# Designing an antibody Fv against an MGS-like domain

The target was the MGS-like domain of the carbamoyl phosphate synthase large chain from Pediococcus pentosaceus.

Target: MHMPDHGKVLITVKDEDKGEAIDFARRFWELGYQLVATKGTAQTLAAHGLKVETVGKMTEENNIVDRIHDHRIQMVINTISDSTTSAADGIKIRSTALTYGVPLFTALDTVDAILQVLESQAFTTLHL

Starting Fv: VH: QVQLVQSGAEVKKPGSSVKVSCKASGGTFSDYVISWVRQAPGQGLEYLGYIYPRDGFTNYNEKFKGRVTITADKSTSTAYMELSSLRSEDTAVYYCARTPSRPFRPGLGLDVWGQGTMVTVSS VL: DVVMTQSPLSLPVTLGQPASISCRSSQSASKLFGEYLLNWFQQRPGQSPRRLIYKVSNRDSGVPDRFSGSGSGTDFTLKISRVEAEDVGVYYCMQVDPHDYTFGQGTKLEIK

This is the structural model for those sequences.
Amino acid sequence: MHMPDHGKVLITVKDEDKGEAIDFARRFWELGYQLVATKGTAQTLAAHGLKVETVGKMTEENNIVDRIHDHRIQMVINTISDSTTSAADGIKIRSTALTYGVPLFTALDTVDAILQVLESQAFTTLHL
Amino acid sequence: QVQLVQSGAEVKKPGSSVKVSCKASGGTFSDYVISWVRQAPGQGLEYLGYIYPRDGFTNYNEKFKGRVTITADKSTSTAYMELSSLRSEDTAVYYCARTPSRPFRPGLGLDVWGQGTMVTVSS
Amino acid sequence: DVVMTQSPLSLPVTLGQPASISCRSSQSASKLFGEYLLNWFQQRPGQSPRRLIYKVSNRDSGVPDRFSGSGSGTDFTLKISRVEAEDVGVYYCMQVDPHDYTFGQGTKLEIK
């Protein structure tokens, strides 16, 4: 798995995951990544003091899919709610990320594990 | 030993643009982050933004977002900073400085500085 | 928005005497792996800035051991144990945020 060492991380998560997303977003930000999020997620992150770029709705130009297609997003964190509408958007985001080779993480435990690895690598590099 | 050498002084009119170059020698240019910092006459230091020359990724100080563009050319080991819509308050010495990015070392930022480029904006 | 405030802004010192420069952050300084990302720079007259101290207390190569840094949280100090003529210049603290750098306004050190 190729993990970029900088760039934009898109965070778009279901409502029940937005609390955990704050911790993950802060950790990515502290590692030097820039944050991009959908409106609901971006509002949550901004309310907790994080600098985040809001990406447009799926029906707008320069939306999530356009940015992934154009490699203007380097990593995607996406969780899907049970709602039919949110599920459809999540599937499209995931299929686009897979099609264009953008790293995609769909489970919070996987995100936590990846962050621990990235943090461990940054710590080792910083002290050697 | 890493050295950063900048382009010469510029005199510009308000409303115009300036592009300052920063050529690196020594080390591996694609392993740097090149930052730009300015200092108005008699004033302190002000951060403008940075670039990862490896892939062209940039970050800009919000104050200058929309007016500053930072680029890099790996083939010549040169970074550039362009500031548009110049005003008299943009009169300053503009410095480039590096941070090692391979490995990433955020606490070791700005360890090598260029000599500075004076940009004077007057009518 | 972090503000770095230095004190004093002007520091006349007798040659051979100690000097102390304070730097205060409006918010607790950023950490990475338990270490504050707070650096000190020296700018001699007519020269580019030079990094002296990184991550609070680590001297750069070639920096005399009369320079030392300390502090935590919001309060940081640069000390010169015995001021030399070549120490004349302006000293800046800087908080390192992985995305931004925020400088203090500078402290001008002069020989009396």

The site combined an N-terminal stretch (Asp5 to Lys8), a helix and strand (Trp29 to Gln34), Lys51, and the largely helical C-terminus (Leu118 to Leu128). All structures and binding effects described here were predicted, and none was measured.

Binder residues carry VH or VL, and unprefixed residues belong to the target. Numbering is sequential along each chain.

## CDR-L3, CDR-L1 and CDR-H2

Step 1 tried VL Asp100Pro, at a CDR-L3 position without steady target contact. The calculation disfavored it and gave no reliable binding mode. Proline may have distorted the loop beside VL His99, which did touch the target.

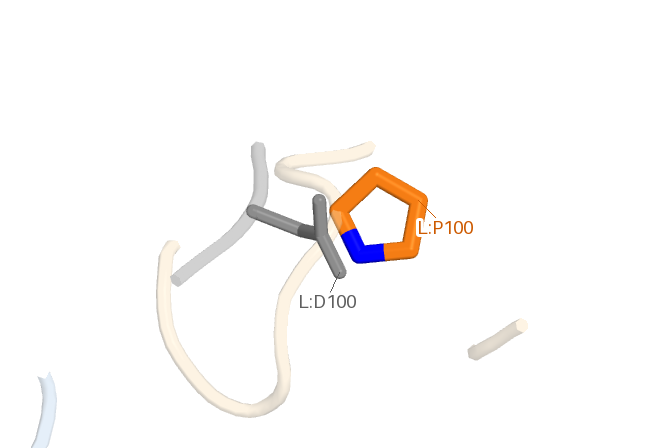
VL Asp100Pro, old binder overlaid on the new pose, with the old side chain gray, the new orange, and no target residue (blue elsewhere) within range. These views use one predicted model apiece and draw its polar contacts as dashes; a bond that most other predictions lack is treated as absent in the text.

Step 2 paired VL Phe33Tyr/Asp100Ser. The CDR-L1 phenylalanine had rested against Glu119, Ala122, Phe123 and Leu126, while the aspartate lacked a partner. This was probably a poorer predicted binder, and its placement was uncertain. A hydroxyl may have suited that mostly nonpolar helix face badly, though either replacement could have mattered.

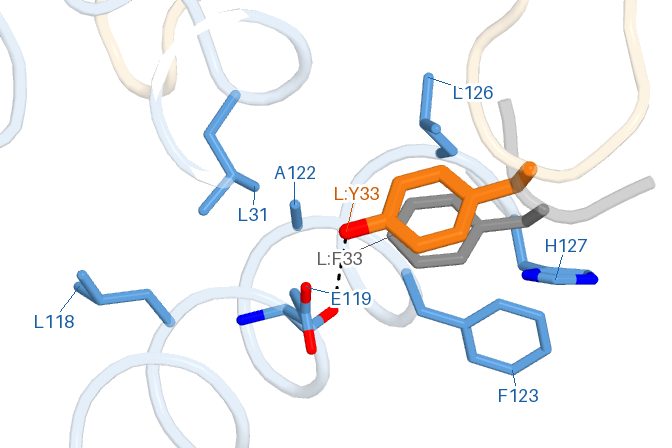
VL Phe33Tyr near target Glu119, Ala122, Phe123 and Leu126.

In step 3, VH Arg54Tyr/Asp55Ser replaced CDR-H2 residues that had formed a salt bridge with Asp5 and a hydrogen bond to His6, respectively. The variant underperformed in silico and could not be placed confidently. Disturbing either polar interaction was a plausible cause.

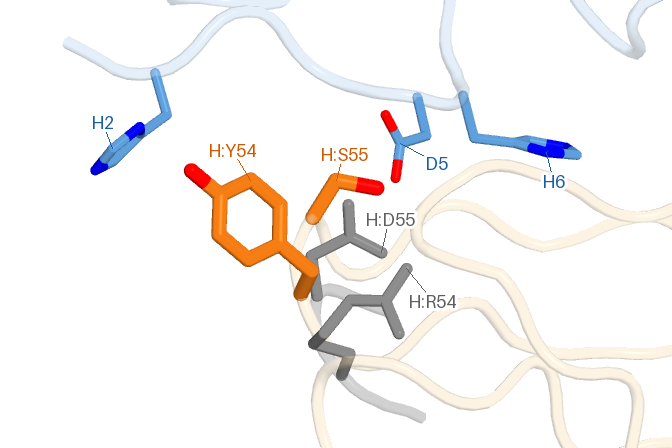
VH Arg54Tyr/Asp55Ser with target His2, Asp5 and His6.

Step 4 combined VH Asp55Arg/Phe57Asn with VL Pro98Arg. The aspartate had bonded to His6, the phenylalanine had covered His6, Gly7, Lys8 and Gln34, and the proline had touched Glu30. The set was expected to reduce affinity. No dependable complex emerged, and the effects of lost packing and added charge could not be separated.

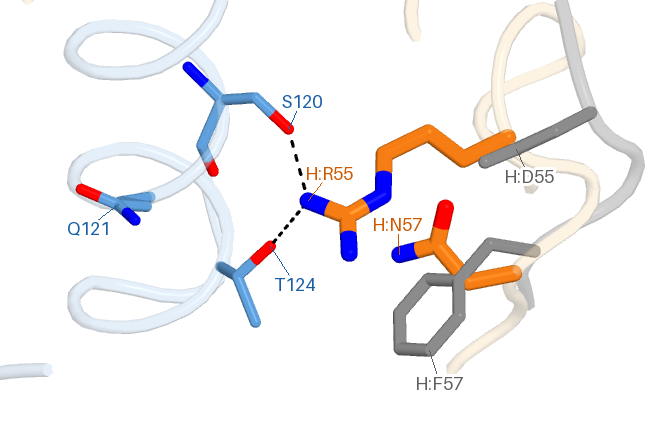
VH Asp55Arg/Phe57Asn, old binder overlaid on the new pose, near target Ser120, Gln121 and Thr124.

Step 5, VH Asn59Leu, changed a residue that only grazed Gln34. It was predicted to diminish binding and left the docking uncertain. So faint a contact did not explain the loss.

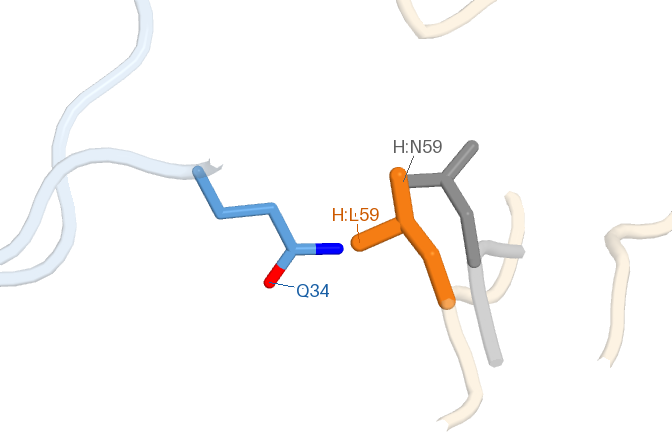
VH Asn59Leu beside target Gln34.

Step 6 joined VH Arg54Lys to VL Leu32His/Phe33Val, altering the salt bridge to Asp5, the leucine against Leu126 and the ring on the C-terminal helix. The result was a poorer predicted binder with no trustworthy pose. Lysine preserved the charge, so reduced hydrophobic coverage by CDR-L1 was a reasonable, unproven suspect.

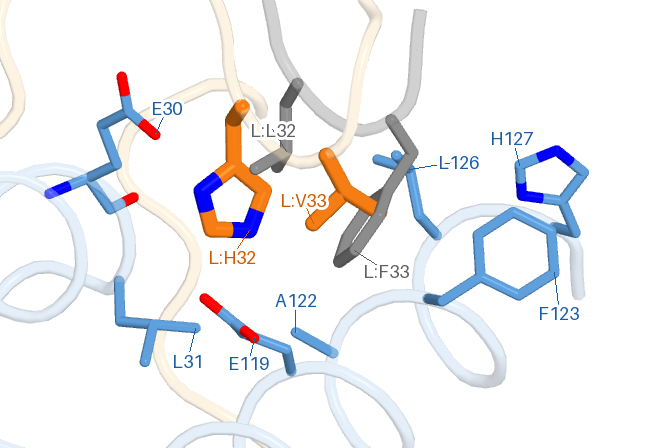
VL Leu32His/Phe33Val near target Ala122, Phe123 and Leu126.

Step 7 tested VH Phe57Glu alone, replacing the ring over His6, Gly7, Lys8 and Gln34. It was disfavored by the calculation, and no clear binding mode remained. Glutamate presumably could not substitute for a broad aromatic surface, even with Lys8 nearby.

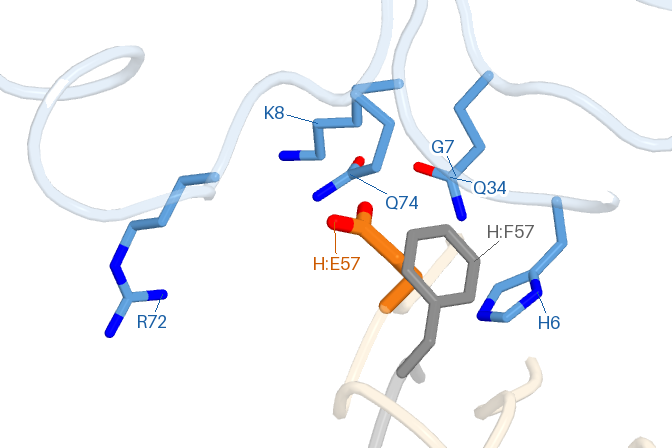
VH Phe57Glu with target His6, Gly7, Lys8 and Gln34.

Step 8 made VL His99Thr. The histidine had nestled against Trp29, Tyr33 and Gln34, hydrogen bonding to Trp29 and the Tyr33 backbone. Predicted binding was about unchanged, and the start remained the running best. The Fv shifted, with the threonine bonding to Lys51 and VH Tyr50 to Gln34. Such gains may have offset losses, including VL Phe33 leaving Glu119 and Ala122.

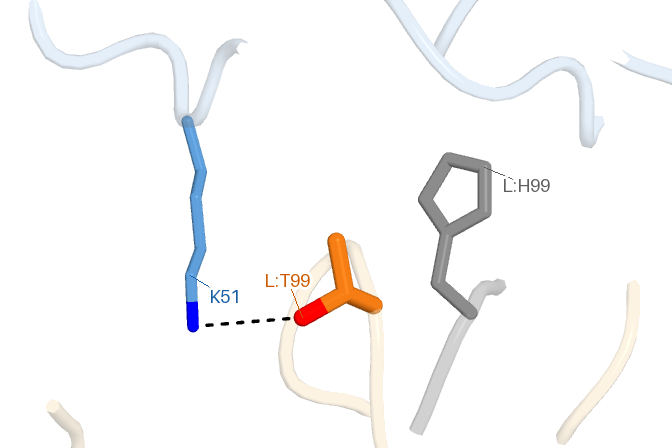
VL His99Thr, old binder overlaid on the new pose, beside target Lys51.

In step 9, VH Arg54Trp/Pro103Thr changed the salt-bridge partner of Asp5 and a CDR-H3 proline lying against Thr125. The pair underperformed in silico, without a reliable pose. Either lost charge pairing or a looser loop could have contributed.

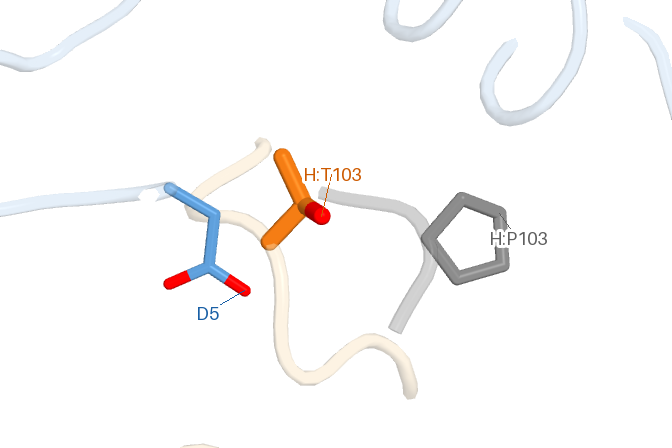
VH Pro103Thr, old binder overlaid on the new pose, near target Asp5.

Step 10 combined VH Phe57Tyr and VL Phe33Tyr, adding hydroxyls to the rings over the His6 loop and the C-terminal helix. The variant was probably a poorer predicted binder, and its geometry was unresolved. It echoed step 2, although neither step isolated VL Phe33Tyr.

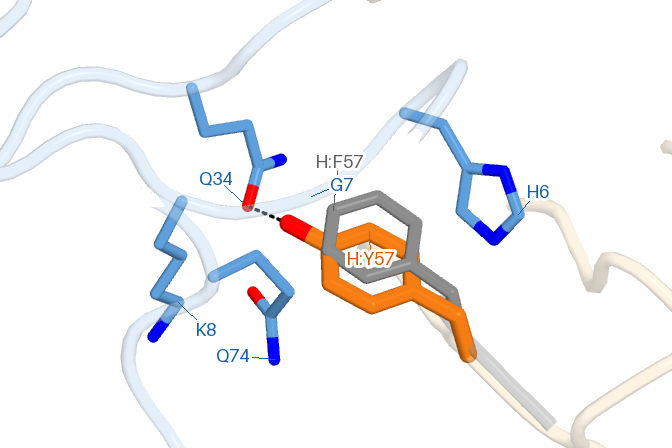
VH Phe57Tyr near target His6, Gly7, Lys8 and Gln34.

## CDR-H3 and the surrounding loops

Step 11 introduced VH Arg105Gly, where the arginine had merely brushed Thr125 and Leu126. This was predicted to boost binding greatly and became the running best. Glycine made only glancing contact with Leu31 and Gly32, but VL Glu35 now reached Leu126 and His127. Removing a bulky, poorly engaged side chain may have let the loops settle against the target.

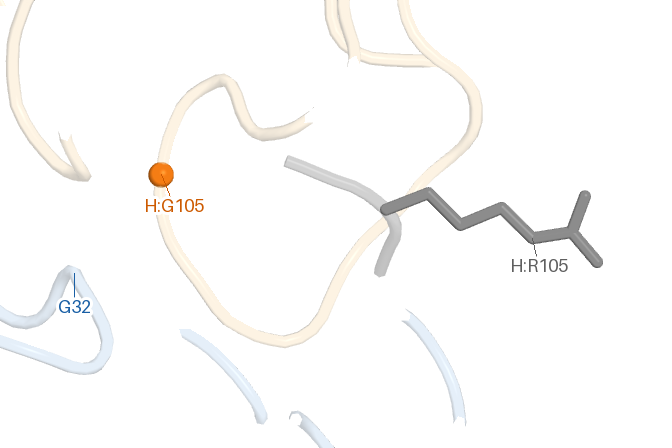
VH Arg105Gly, old binder overlaid on the new pose, beside target Gly32.

On that background, step 12 tried VH Asp55Leu with VL Lys31Glu. The aspartate had leaned on His6 and hydrogen bonded to it, while the lysine had no steady contact. The calculation strongly disfavored the pair and found no convincing pose. Leucine's side chain could not supply that bond, a likely cost, although the VL charge reversal might also have mattered.

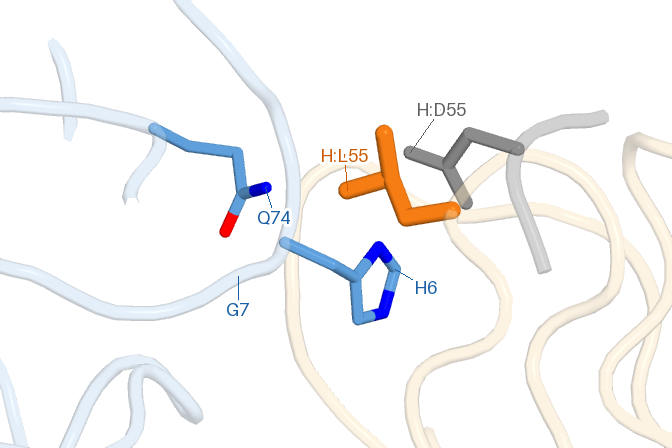
VH Asp55Leu with target His6, Gly7 and Gln74.

Step 13, VH Pro103Phe, enlarged a residue touching Ala122 and Thr125. It was expected to reduce affinity. The new residue reached Asp5, Leu118, Gln121 and Ala122 and formed a backbone hydrogen bond with Gly32. However, VH Phe104 lost its packing against Leu31, and CDR-H2 lost contacts with His6 and Gln34. The ring seemingly won its place at the expense of other residues.

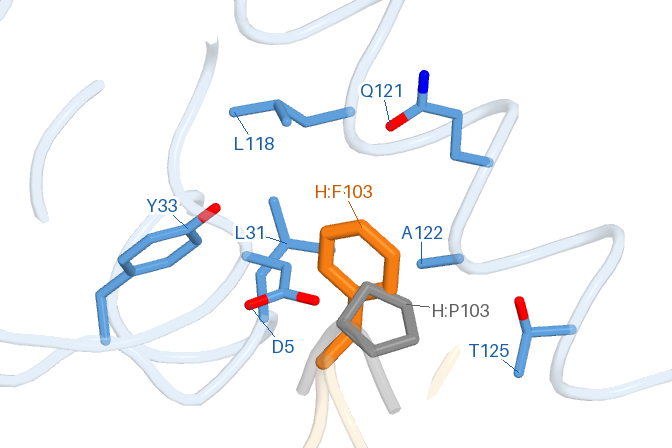
VH Pro103Phe among target Asp5, Leu118, Gln121 and Ala122.

Step 14 made VL Leu32Arg at the leucine resting on Leu126. Predicted affinity stayed about level, so it was not kept. Arginine only skimmed Glu30, Leu31, Ala122 and Leu126, while VH Arg102 gained a salt bridge to Asp5, perhaps in compensation.

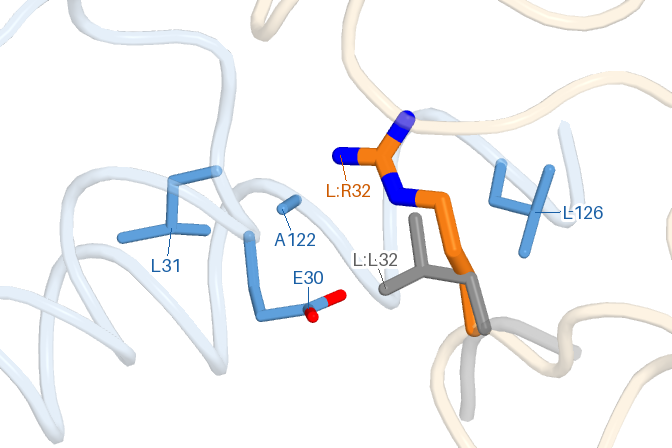
VL Leu32Arg near target Glu30, Leu31, Ala122 and Leu126.

Step 15 combined VH Gly105Arg with VL Asn58Glu. The glycine had lightly touched Leu31 and Gly32, and the CDR-L2 asparagine had no steady partner. This was a far poorer predicted binder. Arginine lay against Ala122 and Leu126 and bonded to the Ala122 backbone, but contacts with His6, Leu31 and Gln34 were lost as in step 13. The glutamate remained unengaged, and step 11 pointed to arginine as the likelier cause.

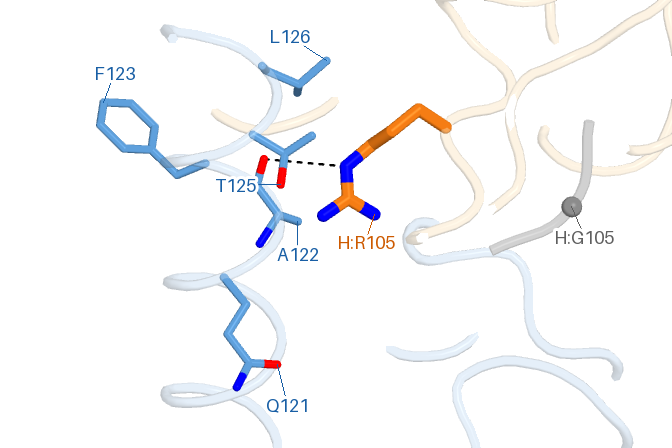
VH Gly105Arg, old binder overlaid on the new pose, near target Ala122, Thr125 and Leu126.

## CDR-H3 between Leu31 and the C-terminal helix

Step 16 brought together VH Thr99Ile/Pro106Arg and VL Tyr36Phe, all at positions without steady target contact. The set outperformed the running best in silico and was carried forward. Of the new residues, only the arginine approached the target, grazing Gly32. Elsewhere VH Arg102 gained Thr125 and Leu128, and VH Phe104 gained Asp5, while some packing against Leu126 disappeared. A reshaped CDR-H3 seemed plausible, but no single replacement could be credited.

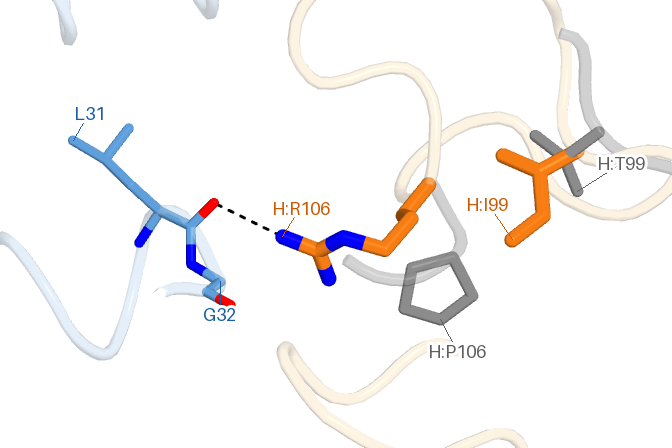
VH Thr99Ile/Pro106Arg with target Leu31 and Gly32.

Step 17 paired VH Gly107Phe with VL Asp100Asn. The glycine had scarcely reached Leu126, and the aspartate had no steady contact. The pair was expected to enhance affinity and became the running best. Phenylalanine settled against Leu31, VH Arg106 gained a hydrogen bond to the Asp5 backbone, and the asparagine stayed unengaged. Covering a nonpolar leucine with a ring was a likely benefit, though the replacements were not tested separately.

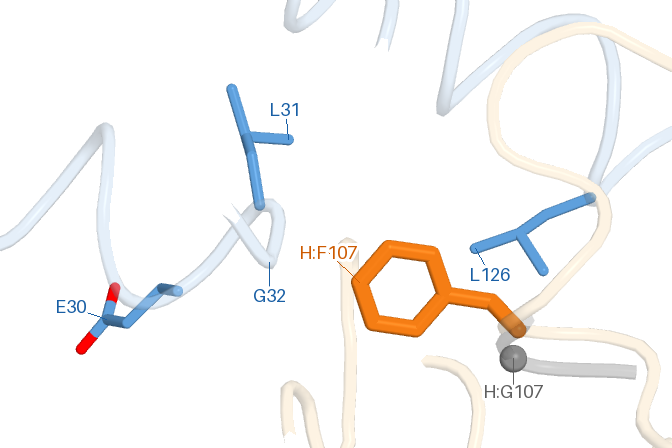
VH Gly107Phe near target Glu30, Leu31, Gly32 and Leu126.

Step 18 tried VH Pro103His/Phe104Trp/Gly105Ile. The proline had a backbone hydrogen bond to Thr125, which the glycine just brushed. The phenylalanine had a backbone bond to Asp5 and sat among Asp5, Leu31, Tyr33, Leu118, Gln121 and Ala122. The calculation was indifferent, and the running best stood. Tryptophan kept those contacts and added Thr125, histidine bonded to Gln121, and isoleucine remained marginal. VH Arg106 lost its bonds to the Asp5 and Leu31 backbones, possibly cancelling any gain.

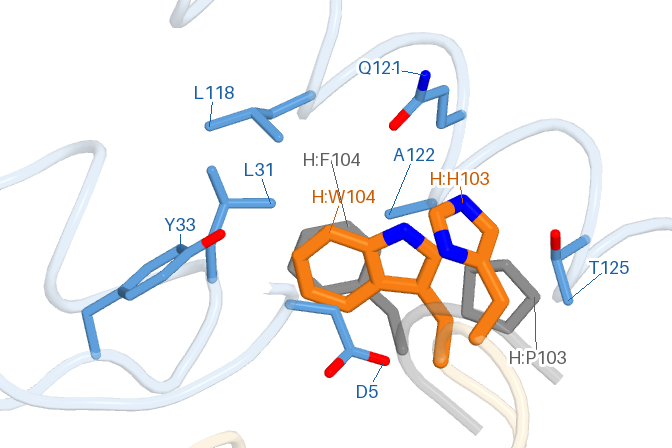
VH Pro103His/Phe104Trp among target Leu31, Tyr33, Gln121 and Thr125.

Step 19, VH Phe104Lys, replaced the ring in that same pocket. It was predicted to diminish binding and was dropped. Lysine hydrogen bonded to Tyr33 and the Asp5 and Leu31 backbones, but kept close packing only with Tyr33 and Ala122. VH Arg106 also lost its hold. New polar bonds apparently could not repay the loss of aromatic packing.

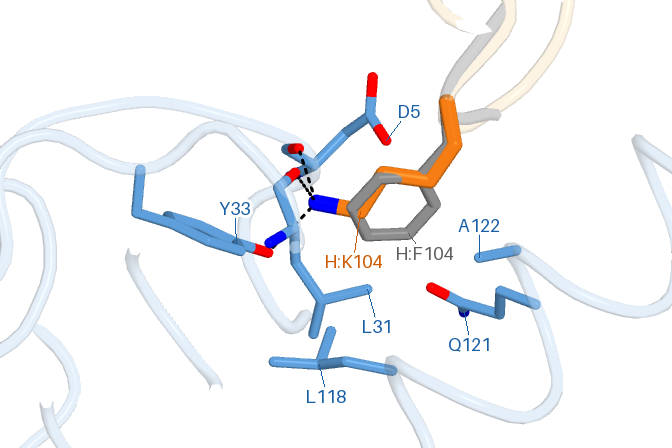
VH Phe104Lys among target Asp5, Leu31, Tyr33, Leu118 and Ala122.

## The whole interface

The overall best came from step 17 and was a far better predicted binder than the start, with a confidently modelled interface. It carried VH Thr99Ile/Arg105Gly/Pro106Arg/Gly107Phe and VL Tyr36Phe/Asp100Asn.

Final Fv: VH: QVQLVQSGAEVKKPGSSVKVSCKASGGTFSDYVISWVRQAPGQGLEYLGYIYPRDGFTNYNEKFKGRVTITADKSTSTAYMELSSLRSEDTAVYYCARIPSRPFGRFLGLDVWGQGTMVTVSS VL: DVVMTQSPLSLPVTLGQPASISCRSSQSASKLFGEFLLNWFQQRPGQSPRRLIYKVSNRDSGVPDRFSGSGSGTDFTLKISRVEAEDVGVYYCMQVDPHNYTFGQGTKLEIK

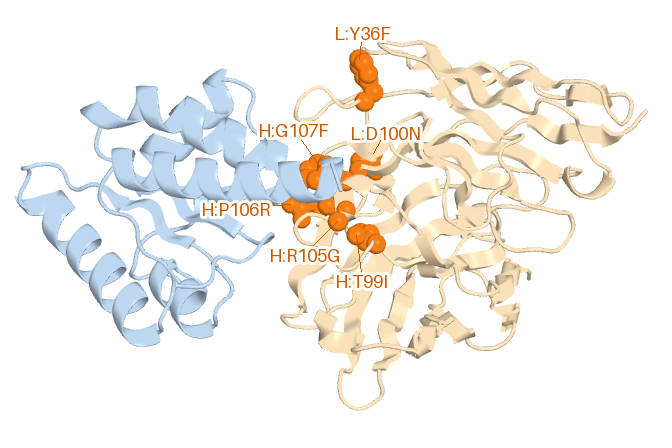
The final complex, target pale blue and binder pale orange, with side chains that differ from the start as orange spheres.

The predictions favored an aromatic ring at VH 104, in the pocket lined by Leu31, Tyr33, Leu118 and Ala122. Around it, the best design had VH Phe107 against Leu31, VH Arg106 bonding to the target backbone, and VH Pro103 beside Thr125. At VH 105, glycine was strongly preferred to arginine, although isoleucine was tolerated in combination, so size alone was probably not the issue.

On the flanks, the calculations favored keeping VH Asp55 as a hydrogen-bond partner for His6, VH Phe57 over the His6 loop, and probably VL Phe33 on the C-terminal helix. Of these, only VH Phe57 was tested alone. VL 32 and VL 99 were more forgiving.

The predictions argued against swapping the rings at VH 57 or VH 104 for charged side chains, and against phenylalanine at VH 103, leucine at VH 59 and proline at VL 100. They favored adding CDR-H3 contacts while preserving the hold on His6, Leu31 and Gln34.